# Shaping a nanobody against Thermoplasma NusA

The target is the probable transcription termination protein NusA from Thermoplasma acidophilum. Its site combines a helical face, the neighboring loops and a strand, with an arginine contributed by another helix.

Target sequence: MEMNEITVDNETMAHIAIFEKIARIELMECVENEDMILFVVGEHKMAEMFRKNKEVISQLKEKINKHILVAEVSRDLLTFVRNIFFRYGVNEIQISWKNNRTDIVVGVKPEEIGKVIGKEGKNIKLFKDAVSRYFNVNSISVKQ

Starting nanobody (VHH): EVQLVESGGGLVQPGRSLTLSCAASGFTFRDAVMGWYRQAPGKQRELVAAINQDDPTYADSVKGRFTISRDNAKNSIYLQMNSLRPEDTALYYCAALTRERTRLYWGQGTQVTVSS

Here is the predicted structure of the unmutated complex.
């Protein structure tokens, strides 16, 4: 049974409001768990966000006590996955399709593997949930 | 399509009470986090209250004076505003955070003006 590891509560509403105030762009998705929060922004909105406010990430960190990620959506699955895992030093993305199922394996810096997976896999589940909102994806895992 | 329709705003004297309502459609209401935001002239929009199921939270400036509530049978939330002050004057927006799409949806707002 899939456990709902993604948080949607009063704090999530507050985090979205903080993001939109600081970044001055509309958010597409906010996906968070206990330890991290992923803000998904629209195509070309990363550049717009930083043009408007160069200190977006630092200002968000002052307000939100979680590990903060911001990733730009893409219509290309490979590009979207690269955008999500960029800060973990993504160096390999394997996408396979079998029986109408898409499975993704990402290679990241060895020292980041634990952070990407998270305790009991909660972070890798968050990343899969975020991608699944835009693409039909069966699994995302980290090459070990 | 997500729709949020606020009502109940108006002109009231300081110290009086007012109840705002928001009717919602186009999403699974019982699963959503619902809230009220307000925007005063020349200021940024701020969160006033939120409610996840029956668990409310409030901005410090309204604690003890405002009460958010929800009625799942009517797909509605309410904001009971007591002991109104001139600084509560603002355009009040209903907001929804759905599980299907974790972004905020907004109503068009209802004006509350507190003036003697």
């Amino acid at each position: 049974m899939e456990m709902n590891e993604i948080t949607v509560d009063n704090e999530t509403m507050a985090h979205i409001a903080i993001f939109e105030k600081i970044a001055r762009i509309e958010l597409m998705e906010c996906v968070e768990n206990e330890d991290m929060i992923l803000f998904v922004v629209g195509e070309h909105k990363m550049a717009e966000m930083f043009r408007k406010n160069k200190e977006v990430i630092s200002q968000l960190k002052e307000k939100i006590n979680k590990h903060i990620l911001v990733a730009e959506v893409s219509r290309d699955l490979l590009t979207f996955v690269r955008n999500i895992f960029f800060r973990y030093g993504v160096n390999e993305i394997q996408i396979s399709w079998k029986n109408n199922r898409t499975d993704i394996v990402v290679g990241v810096k060895p020292e980041e593997i634990g952070k990407v997976i998270g305790k009991e896999g909660k972070n890798i589940k968050l990343f899969k949930d975020a991608v699944s909102r835009y693409f039909n994806v069966n699994s995302i895992s980290v090459k070990q | 399509e997500v729709q949020l329709v606020e009502s109940g705003g108006g002109l009231v004297q300081p110290g009086r009470s007012l109840t705002l309502s928001c009717a919602a459609s186009g999403f699974t209401f019982r699963d959503a986090v619902m809230g009220w935001y307000r925007q005063a002239p020349g200021k940024q929009r701020e969160l006033v209250a939120a409610i996840n199921q029956d668990d409310p939270t409030y901005a410090d400036s309204v604690k003890g004076r405002f009460t958010i509530s929800r009625d799942n049978a009517k797909n509605s939330i309410y904001l009971q505003m007591n002991s109104l002050r001139p600084e509560d004057t603002a355009l009040y927006y209903c907001a929804a955070l759905t599980r299907e799409r974790t972004r905020l949806y907004w109503g068009q707002g209802t004006q509350v003006t507190v003036s003697s």

Residues are numbered sequentially along each chain, without an antibody scheme. Each candidate carries replacements made on the template, the best design so far. All structures and outcomes here are computed predictions, untested by experiment.

## 1. G35H + N52Y + T102K

What happens when all three binding loops receive larger side chains? Gly35 in CDR1 grazes target Met13, and Asn52 in CDR2 contacts target Asp9 and Asn10. Thr102 in CDR3 hydrogen-bonds to target Glu29, Cys30 and Arg133.

Prediction: The candidate ranks far worse, and the model cannot place it reliably. Crowding is plausible, as is repulsion between Lys102 and target Arg133, but no replacement can be singled out.

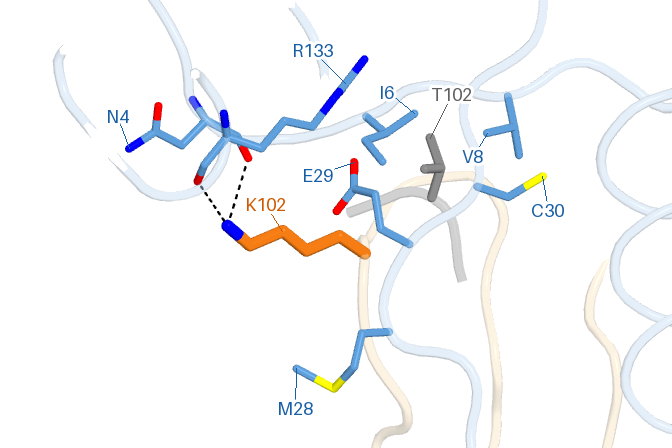
T102K, with the old side chain gray, the new one orange, and target residues including Val8, Glu29, Cys30 and Arg133 blue. These views use one predicted model apiece and draw its polar contacts as dashes; only those that persist from model to model count as bonds in the text.

## 2. R101N

Arg101 in CDR3 forms a salt bridge with target Glu29. How does a shorter, neutral asparagine compare?

Prediction: Predicted affinity decreases. The backbone of Asn101 bonds to target Arg133, but the bridge is gone, and binder Leu97 loses its packing against target Met13 and Ile16. These losses seem to outweigh a new bridge from binder Arg45 to target Glu20.

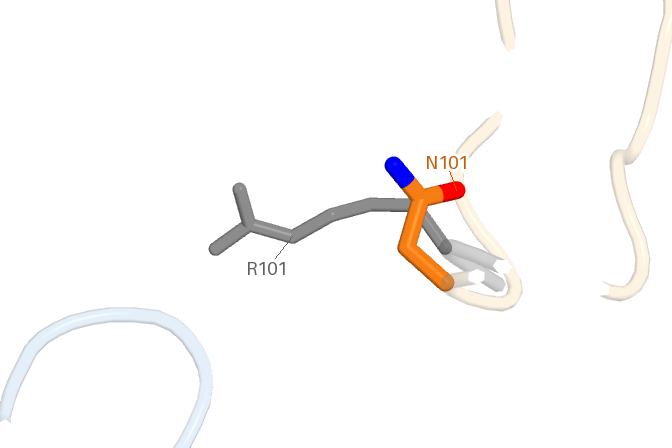
R101N, with the old binder laid onto the new pose and no target residue near enough to draw.

## 3. N52L + D54G + T102I

What follows when three polar side chains give way to nonpolar residues? In CDR2, Asn52 meets target Asp9 and Asn10, while Asp54 has no lasting contact. In CDR3, Thr102 bonds to target Glu29, Cys30 and Arg133.

Prediction: This candidate is expected to be a stronger binder and becomes the template. Ile102 keeps the backbone bonds to the target strand and packs against target Val8, Glu29, Cys30 and Arg133. Leu52 rests on target Asp9, and Gly54 has no steady partner. Added nonpolar packing may explain the gain, though this candidate alone cannot divide the credit.

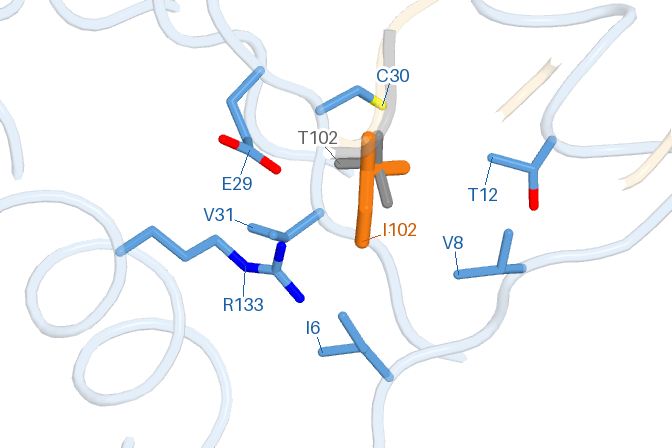
T102I among target Val8, Glu29, Cys30 and Arg133.

## 4. V33A + R101L + I102S

Val33 in CDR1 lies against target Val8, Asp9, Asn10 and Met13. In CDR3, Arg101 pairs with target Glu29, and Ile102 sits among target Val8, Cys30 and Arg133. What if both nonpolar residues shrink and the arginine becomes leucine?

Prediction: By the model, the candidate is far less likely to bind. No dependable pose emerges, perhaps because two packing sites and a charge pair are disturbed together.

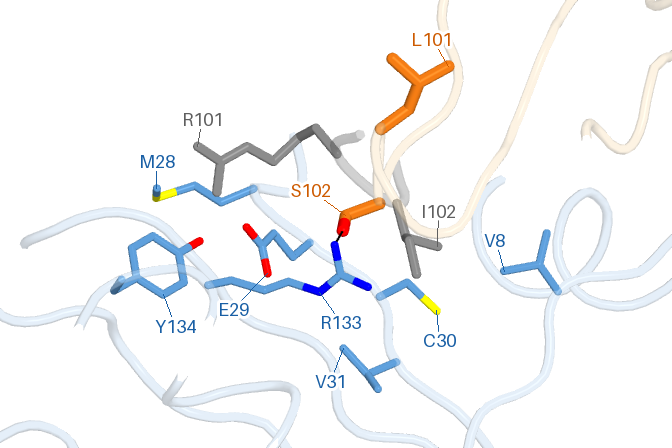
I102S and R101L near target Val8, Glu29, Arg133 and Tyr134.

## 5. Q53N

Gln53 in CDR2 makes no steady contact with the target. Does shortening it by one carbon matter?

Prediction: The ranking is essentially unchanged, and the template stays. Asn53 also lacks a partner, which probably explains the tolerance. Some polar contacts disappear elsewhere, including the bridge from binder Arg103 to target Glu26, at no evident cost.

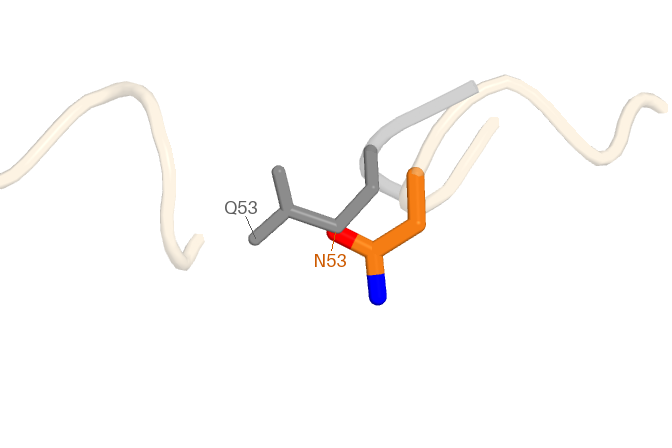
Q53N, with no target residue within drawing range.

## 6. D55N

Asp55 in CDR2 hydrogen-bonds through its backbone to target Asn10. What does its uncharged counterpart do there?

Prediction: The replacement is computed to be slightly favorable and joins the template. Asn55 keeps the same bond, while binder Trp106 loses one to target Glu20. Removing a negative charge may suit this acidic site, but the contacts show no clear cause.

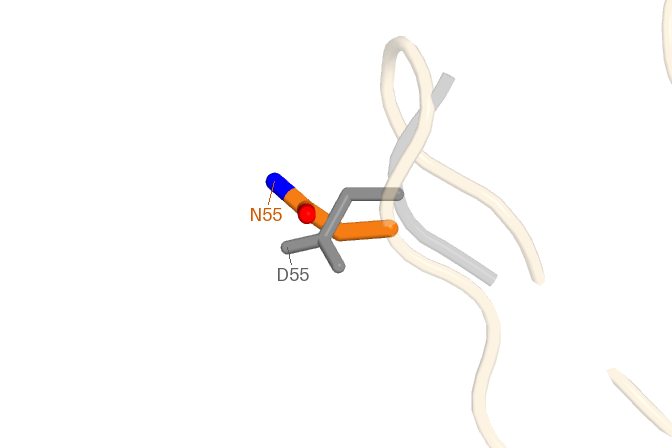
D55N, with no target residue close enough to show.

## 7. L104P

Leu104 in CDR3 covers Met13 and Ile16 on the target helix. How does proline fare in its place?

Prediction: It ranks worse. Pro104 reaches target Ile16 but no longer Met13, and binder Arg103 loses its bridge to target Glu26. Proline's compact ring restricts the backbone and may shift the loop, an effect that could depend on the rest of the sequence.

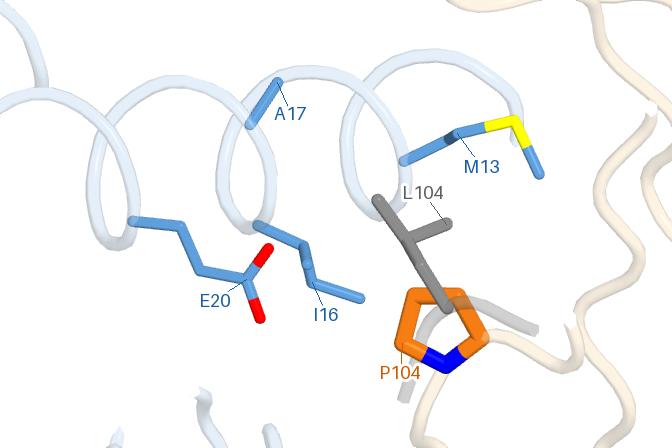
L104P beside target Met13, Ile16, Ala17 and Glu20.

## 8. M34I + A50T + I102Y

Met34 in CDR1 only brushes target Met13, Ala50 in CDR2 touches target Asn10, and Ile102 in CDR3 packs against target Val8, Cys30 and Arg133. What do two branched side chains and an aromatic ring bring?

Prediction: A weaker binder is expected. Ile34 stays marginal, yet Thr50 adds a hydrogen bond to target Asn10, and Tyr102 reaches target Met3, Ile6 and Val31. The backbone bond from position 102 to target Glu29 is lost, so the ring may gain reach at the expense of strand pairing. The other replacements could also contribute.

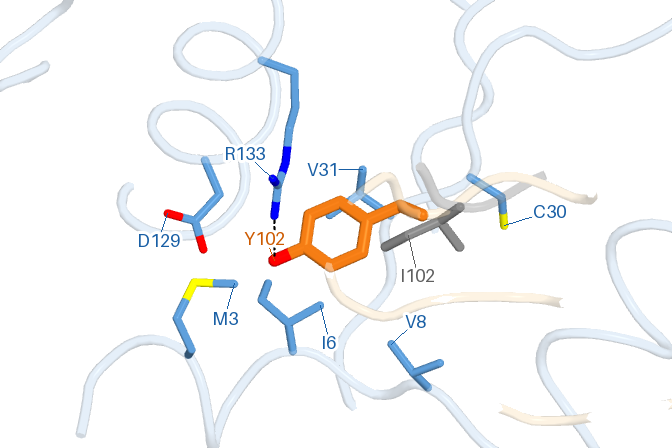
I102Y with target Met3, Ile6, Val8, Val31 and Arg133.

## 9. V33A + R101T + I102S

What if smaller residues replace CDR1 Val33, which lies against target Val8 through Asn10 and Met13, and CDR3 Arg101 and Ile102, which meet the target strand at Glu29 and Cys30?

Prediction: The combination is computed to be strongly unfavorable, and its placement is uncertain. It resembles candidate 4 despite a different residue at binder position 101, suggesting that their shared losses of packing and charge matter.

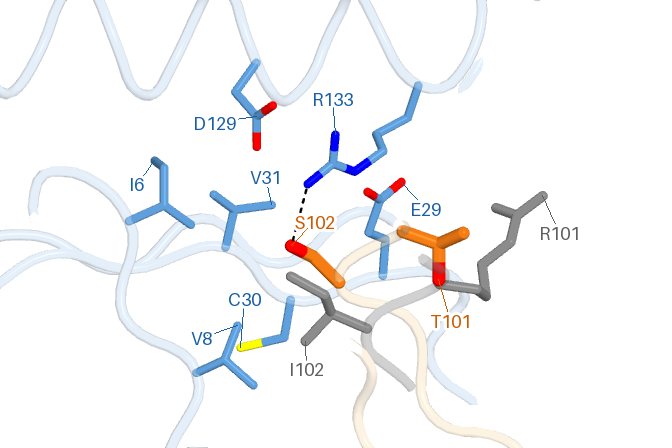
I102S and R101T near target Val8, Glu29, Cys30 and Arg133.

## 10. V33T + T57S

Val33 in CDR1 contacts target Val8, Asp9, Asn10 and Met13, and Thr57 in CDR2 leans on target Asn10. What comes of exchanging each for a residue of similar size?

Prediction: Binding becomes far less likely, by the model, with no well-defined pose. Thr33 puts a hydroxyl where a methyl was, which may be costly beside nonpolar target side chains. The methyl lost from binder position 57 could matter too.

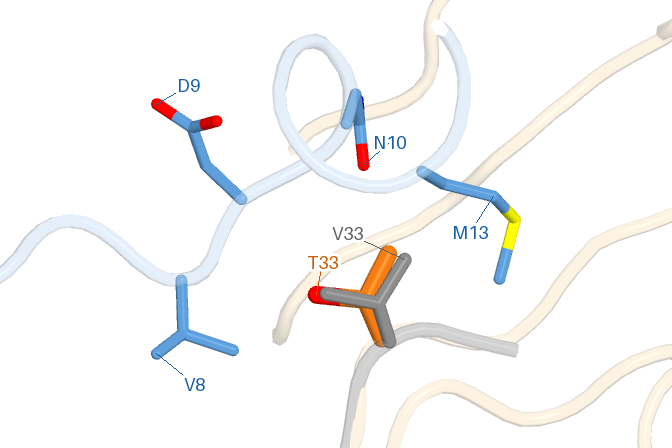
V33T facing target Val8, Asp9, Asn10 and Met13.

## 11. L52N + R101T + I102S

Leu52 in CDR2 rests on target Asp9. In CDR3, Arg101 pairs with target Glu29, and Ile102 bonds along the target strand. How do neutral, polar residues serve at all three positions?

Prediction: Predicted affinity decreases sharply. Asn52 retains only a backbone bond to target Asn10, and Thr101 makes one to target Arg133. Ser102 loses the strand bonds and scarcely meets the target, while binder Arg103 sits near the like-charged target Arg133. A loosened CDR3 is a likely contributor.

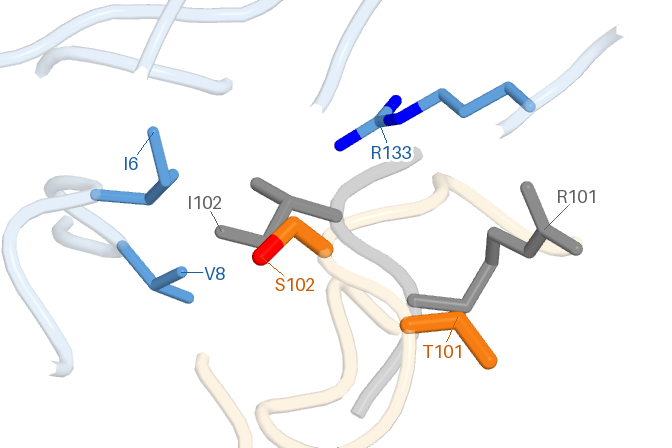
I102S and R101T near target Ile6, Val8 and Arg133, with the old binder laid onto the new pose.

## 12. I102T

Ile102 in CDR3 packs against target Val8, Cys30 and Arg133. What happens when it alone returns to threonine?

Prediction: The candidate ranks worse. Thr102 keeps the backbone bonds and adds side-chain hydrogen bonds, but packs only against target Val8. This isolates a preference for isoleucine. Burying hydrocarbon here probably pays more than burying a hydroxyl, which must first give up its bonds to water.

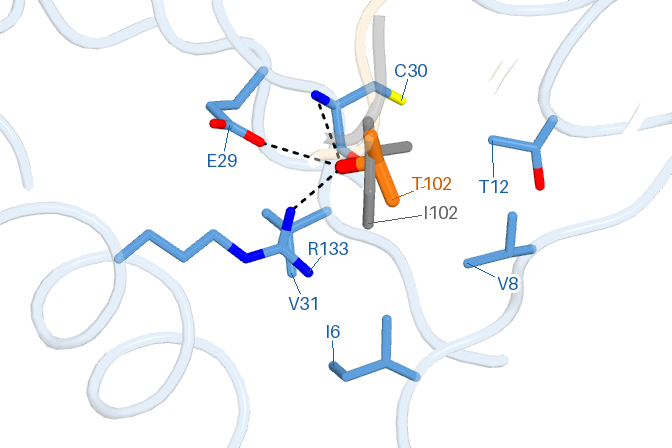
I102T among target Val8, Thr12, Glu29, Cys30 and Arg133.

## 13. L52N + Q53N + I102T

What if that threonine comes with two asparagines in CDR2? Binder Leu52 touches target Asp9 and Asn10, binder Gln53 has no steady partner, and Ile102 lies along the target strand.

Prediction: A much weaker binder is expected. Asn52 bonds to target Val8 and Asn10, and Asn53 remains free. Thr102 still touches target Cys30 and Arg133 but lacks the backbone bonds to the strand, and binder Arg101 loses its salt bridge. That slippage in CDR3 may account for the large drop.

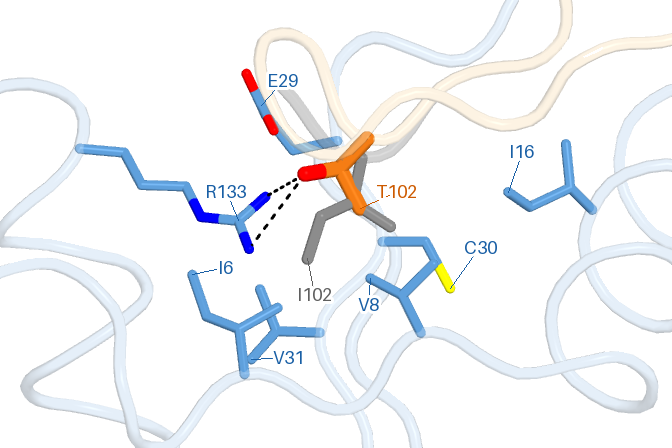
I102T with target Val8, Ile16, Glu29, Cys30 and Arg133.

## 14. L52N + I102T

How do the two reversions behave with binder Gln53 left alone? They remove Leu52 from its contact with target Asp9, and Ile102 from between target Val8, Cys30 and Arg133.

Prediction: The pair is computed to be unfavorable. Asn52 loses the packing against target Asp9, while Thr102 keeps the strand bonds. The result resembles I102T alone, leaving the value of Leu52 uncertain. It is milder than candidate 13, so Q53N appears to carry a cost in that setting.

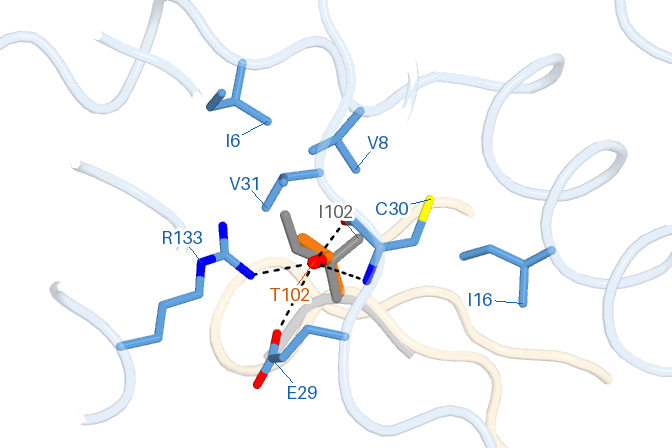
I102T beside target Ile6, Val8, Glu29, Cys30 and Arg133.

## 15. L52N + R101L

Leu52 in CDR2 lies on target Asp9, and Arg101 in CDR3 bridges to target Glu29. What if the first turns polar and the second nonpolar?

Prediction: This candidate ranks far worse. Asn52 keeps just its backbone bond to target Asn10, and Leu101 finds no stable contact. Neighboring Ile102 loses its packing against target Val8 and its bond to target Glu29, suggesting that the disturbance spreads along CDR3.

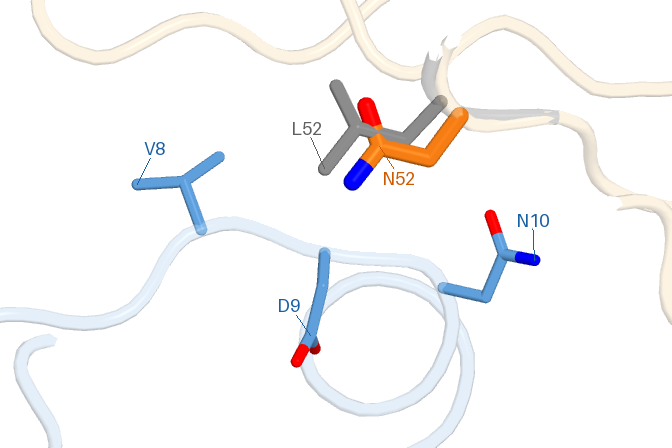
L52N next to target Val8, Asp9 and Asn10.

## 16. D31S + L104P

Asp31 in CDR1 has no lasting target contact, while Leu104 in CDR3 covers target Met13 and Ile16. What do serine and proline do together?

Prediction: Predicted affinity increases, and both replacements enter the template. Ser31 has no steady partner, Pro104 touches only target Ile16, and binder Arg101 loses its salt bridge, so the contacts do not explain the gain. Since L104P alone ranks worse on the same template, D31S makes the difference here, possibly by easing long-range repulsion from the acidic site.

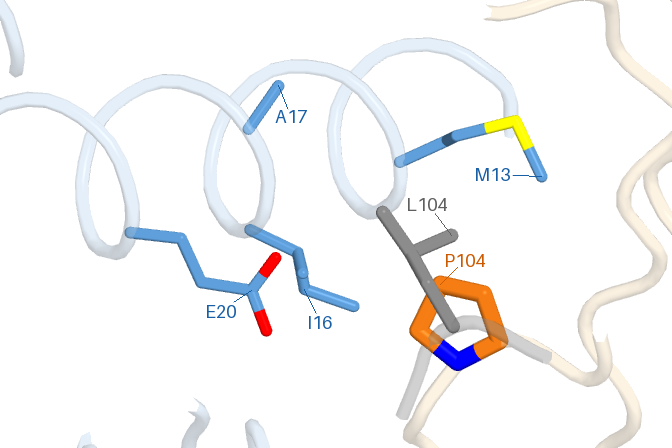
L104P alongside target Met13, Ile16, Ala17 and Glu20.

## 17. I102Y + R103H

In CDR3, Ile102 bonds to target Glu29 and Cys30, while Arg103 bridges to target Glu26 and contacts target Leu27 and Met28. What is the effect of rings at both positions?

Prediction: The model finds binding far less likely and settles on no reliable arrangement. Tyrosine may crowd the strand, and the shorter, mostly neutral histidine probably cannot reproduce arginine's contacts.

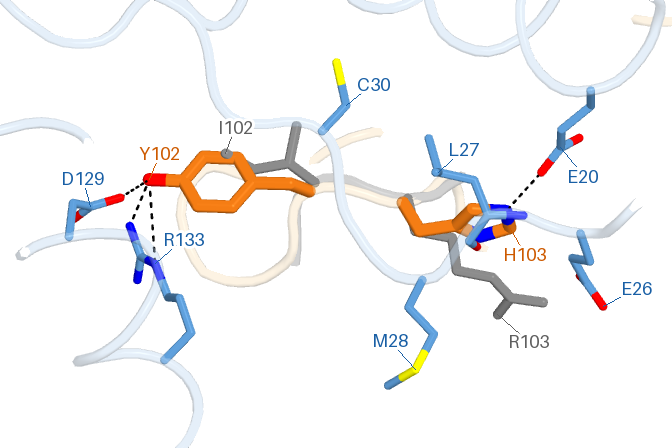
I102Y and R103H near target Glu26, Leu27, Met28, Cys30 and Arg133.

## 18. L52Y + A95I + R101H

Leu52 in CDR2 meets target Asp9 and Asn10. In CDR3, Ala95 skims target Met13, and Arg101 now only grazes target Glu29 and Arg133. How do tyrosine, isoleucine and histidine compare?

Prediction: The set is computed to be strongly unfavorable, and the template stays. Tyr52 keeps leucine's contacts, Ile95 packs against target Met13, and His101 has no steady partner. Framework residues Tyr37 and Leu47 lose target Met13 and Ala14, respectively, so the added bulk may displace the nanobody on the helix.

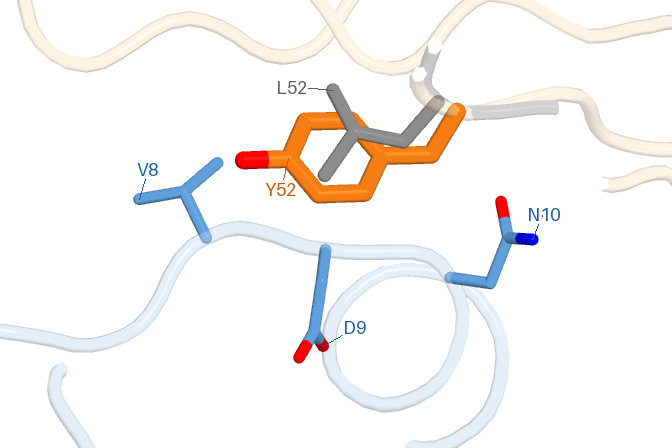
L52Y beside target Val8, Asp9 and Asn10.

## What does this target want from a binder?

The best design is candidate 16, which ranks far better than the start and carries D31S + N52L + D54G + D55N + T102I + L104P.

Final sequence: EVQLVESGGGLVQPGRSLTLSCAASGFTFRSAVMGWYRQAPGKQRELVAAILQGNPTYADSVKGRFTISRDNAKNSIYLQMNSLRPEDTALYYCAALTRERIRPYWGQGTQVTVSS

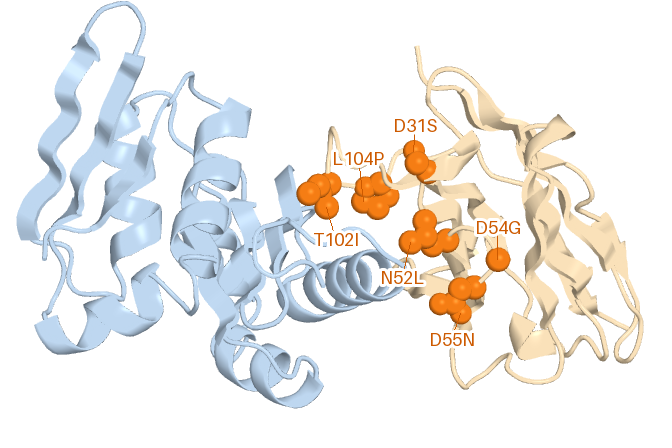
The final complex, with the target pale blue, the binder pale orange, and side chains that differ from the start as orange spheres.

The predictions favor a CDR3 whose backbone pairs with the target strand at Glu29 and Cys30. Isoleucine is the best residue tried at binder position 102, where it also packs against target Val8 and Arg133. Threonine ranks worse, as does every combination containing serine, lysine or tyrosine there. Binder Arg103 supplies a long, positive side chain for target Glu26. Arginine is also favored at binder position 101, although its salt bridge is absent from the final model.

Around the target helix, the predictions favor a largely nonpolar surface: binder Val33, Tyr37, Leu47 and Leu97 surround target Met13, and binder Pro104 meets target Ile16. That proline ranks well only alongside Ser31. In CDR2, Leu52 covers target Asp9, while the backbones of Leu52 and Asn55 bond to target Asn10.

Every improving step also removes a binder aspartate, hinting that less negative charge in CDR1 and CDR2 suits this site. The predictions argue against smaller or more polar residues at binder position 33, though these appear only in combinations, and against bulk that gains contacts while disturbing the strand pairing or the packing on the helix.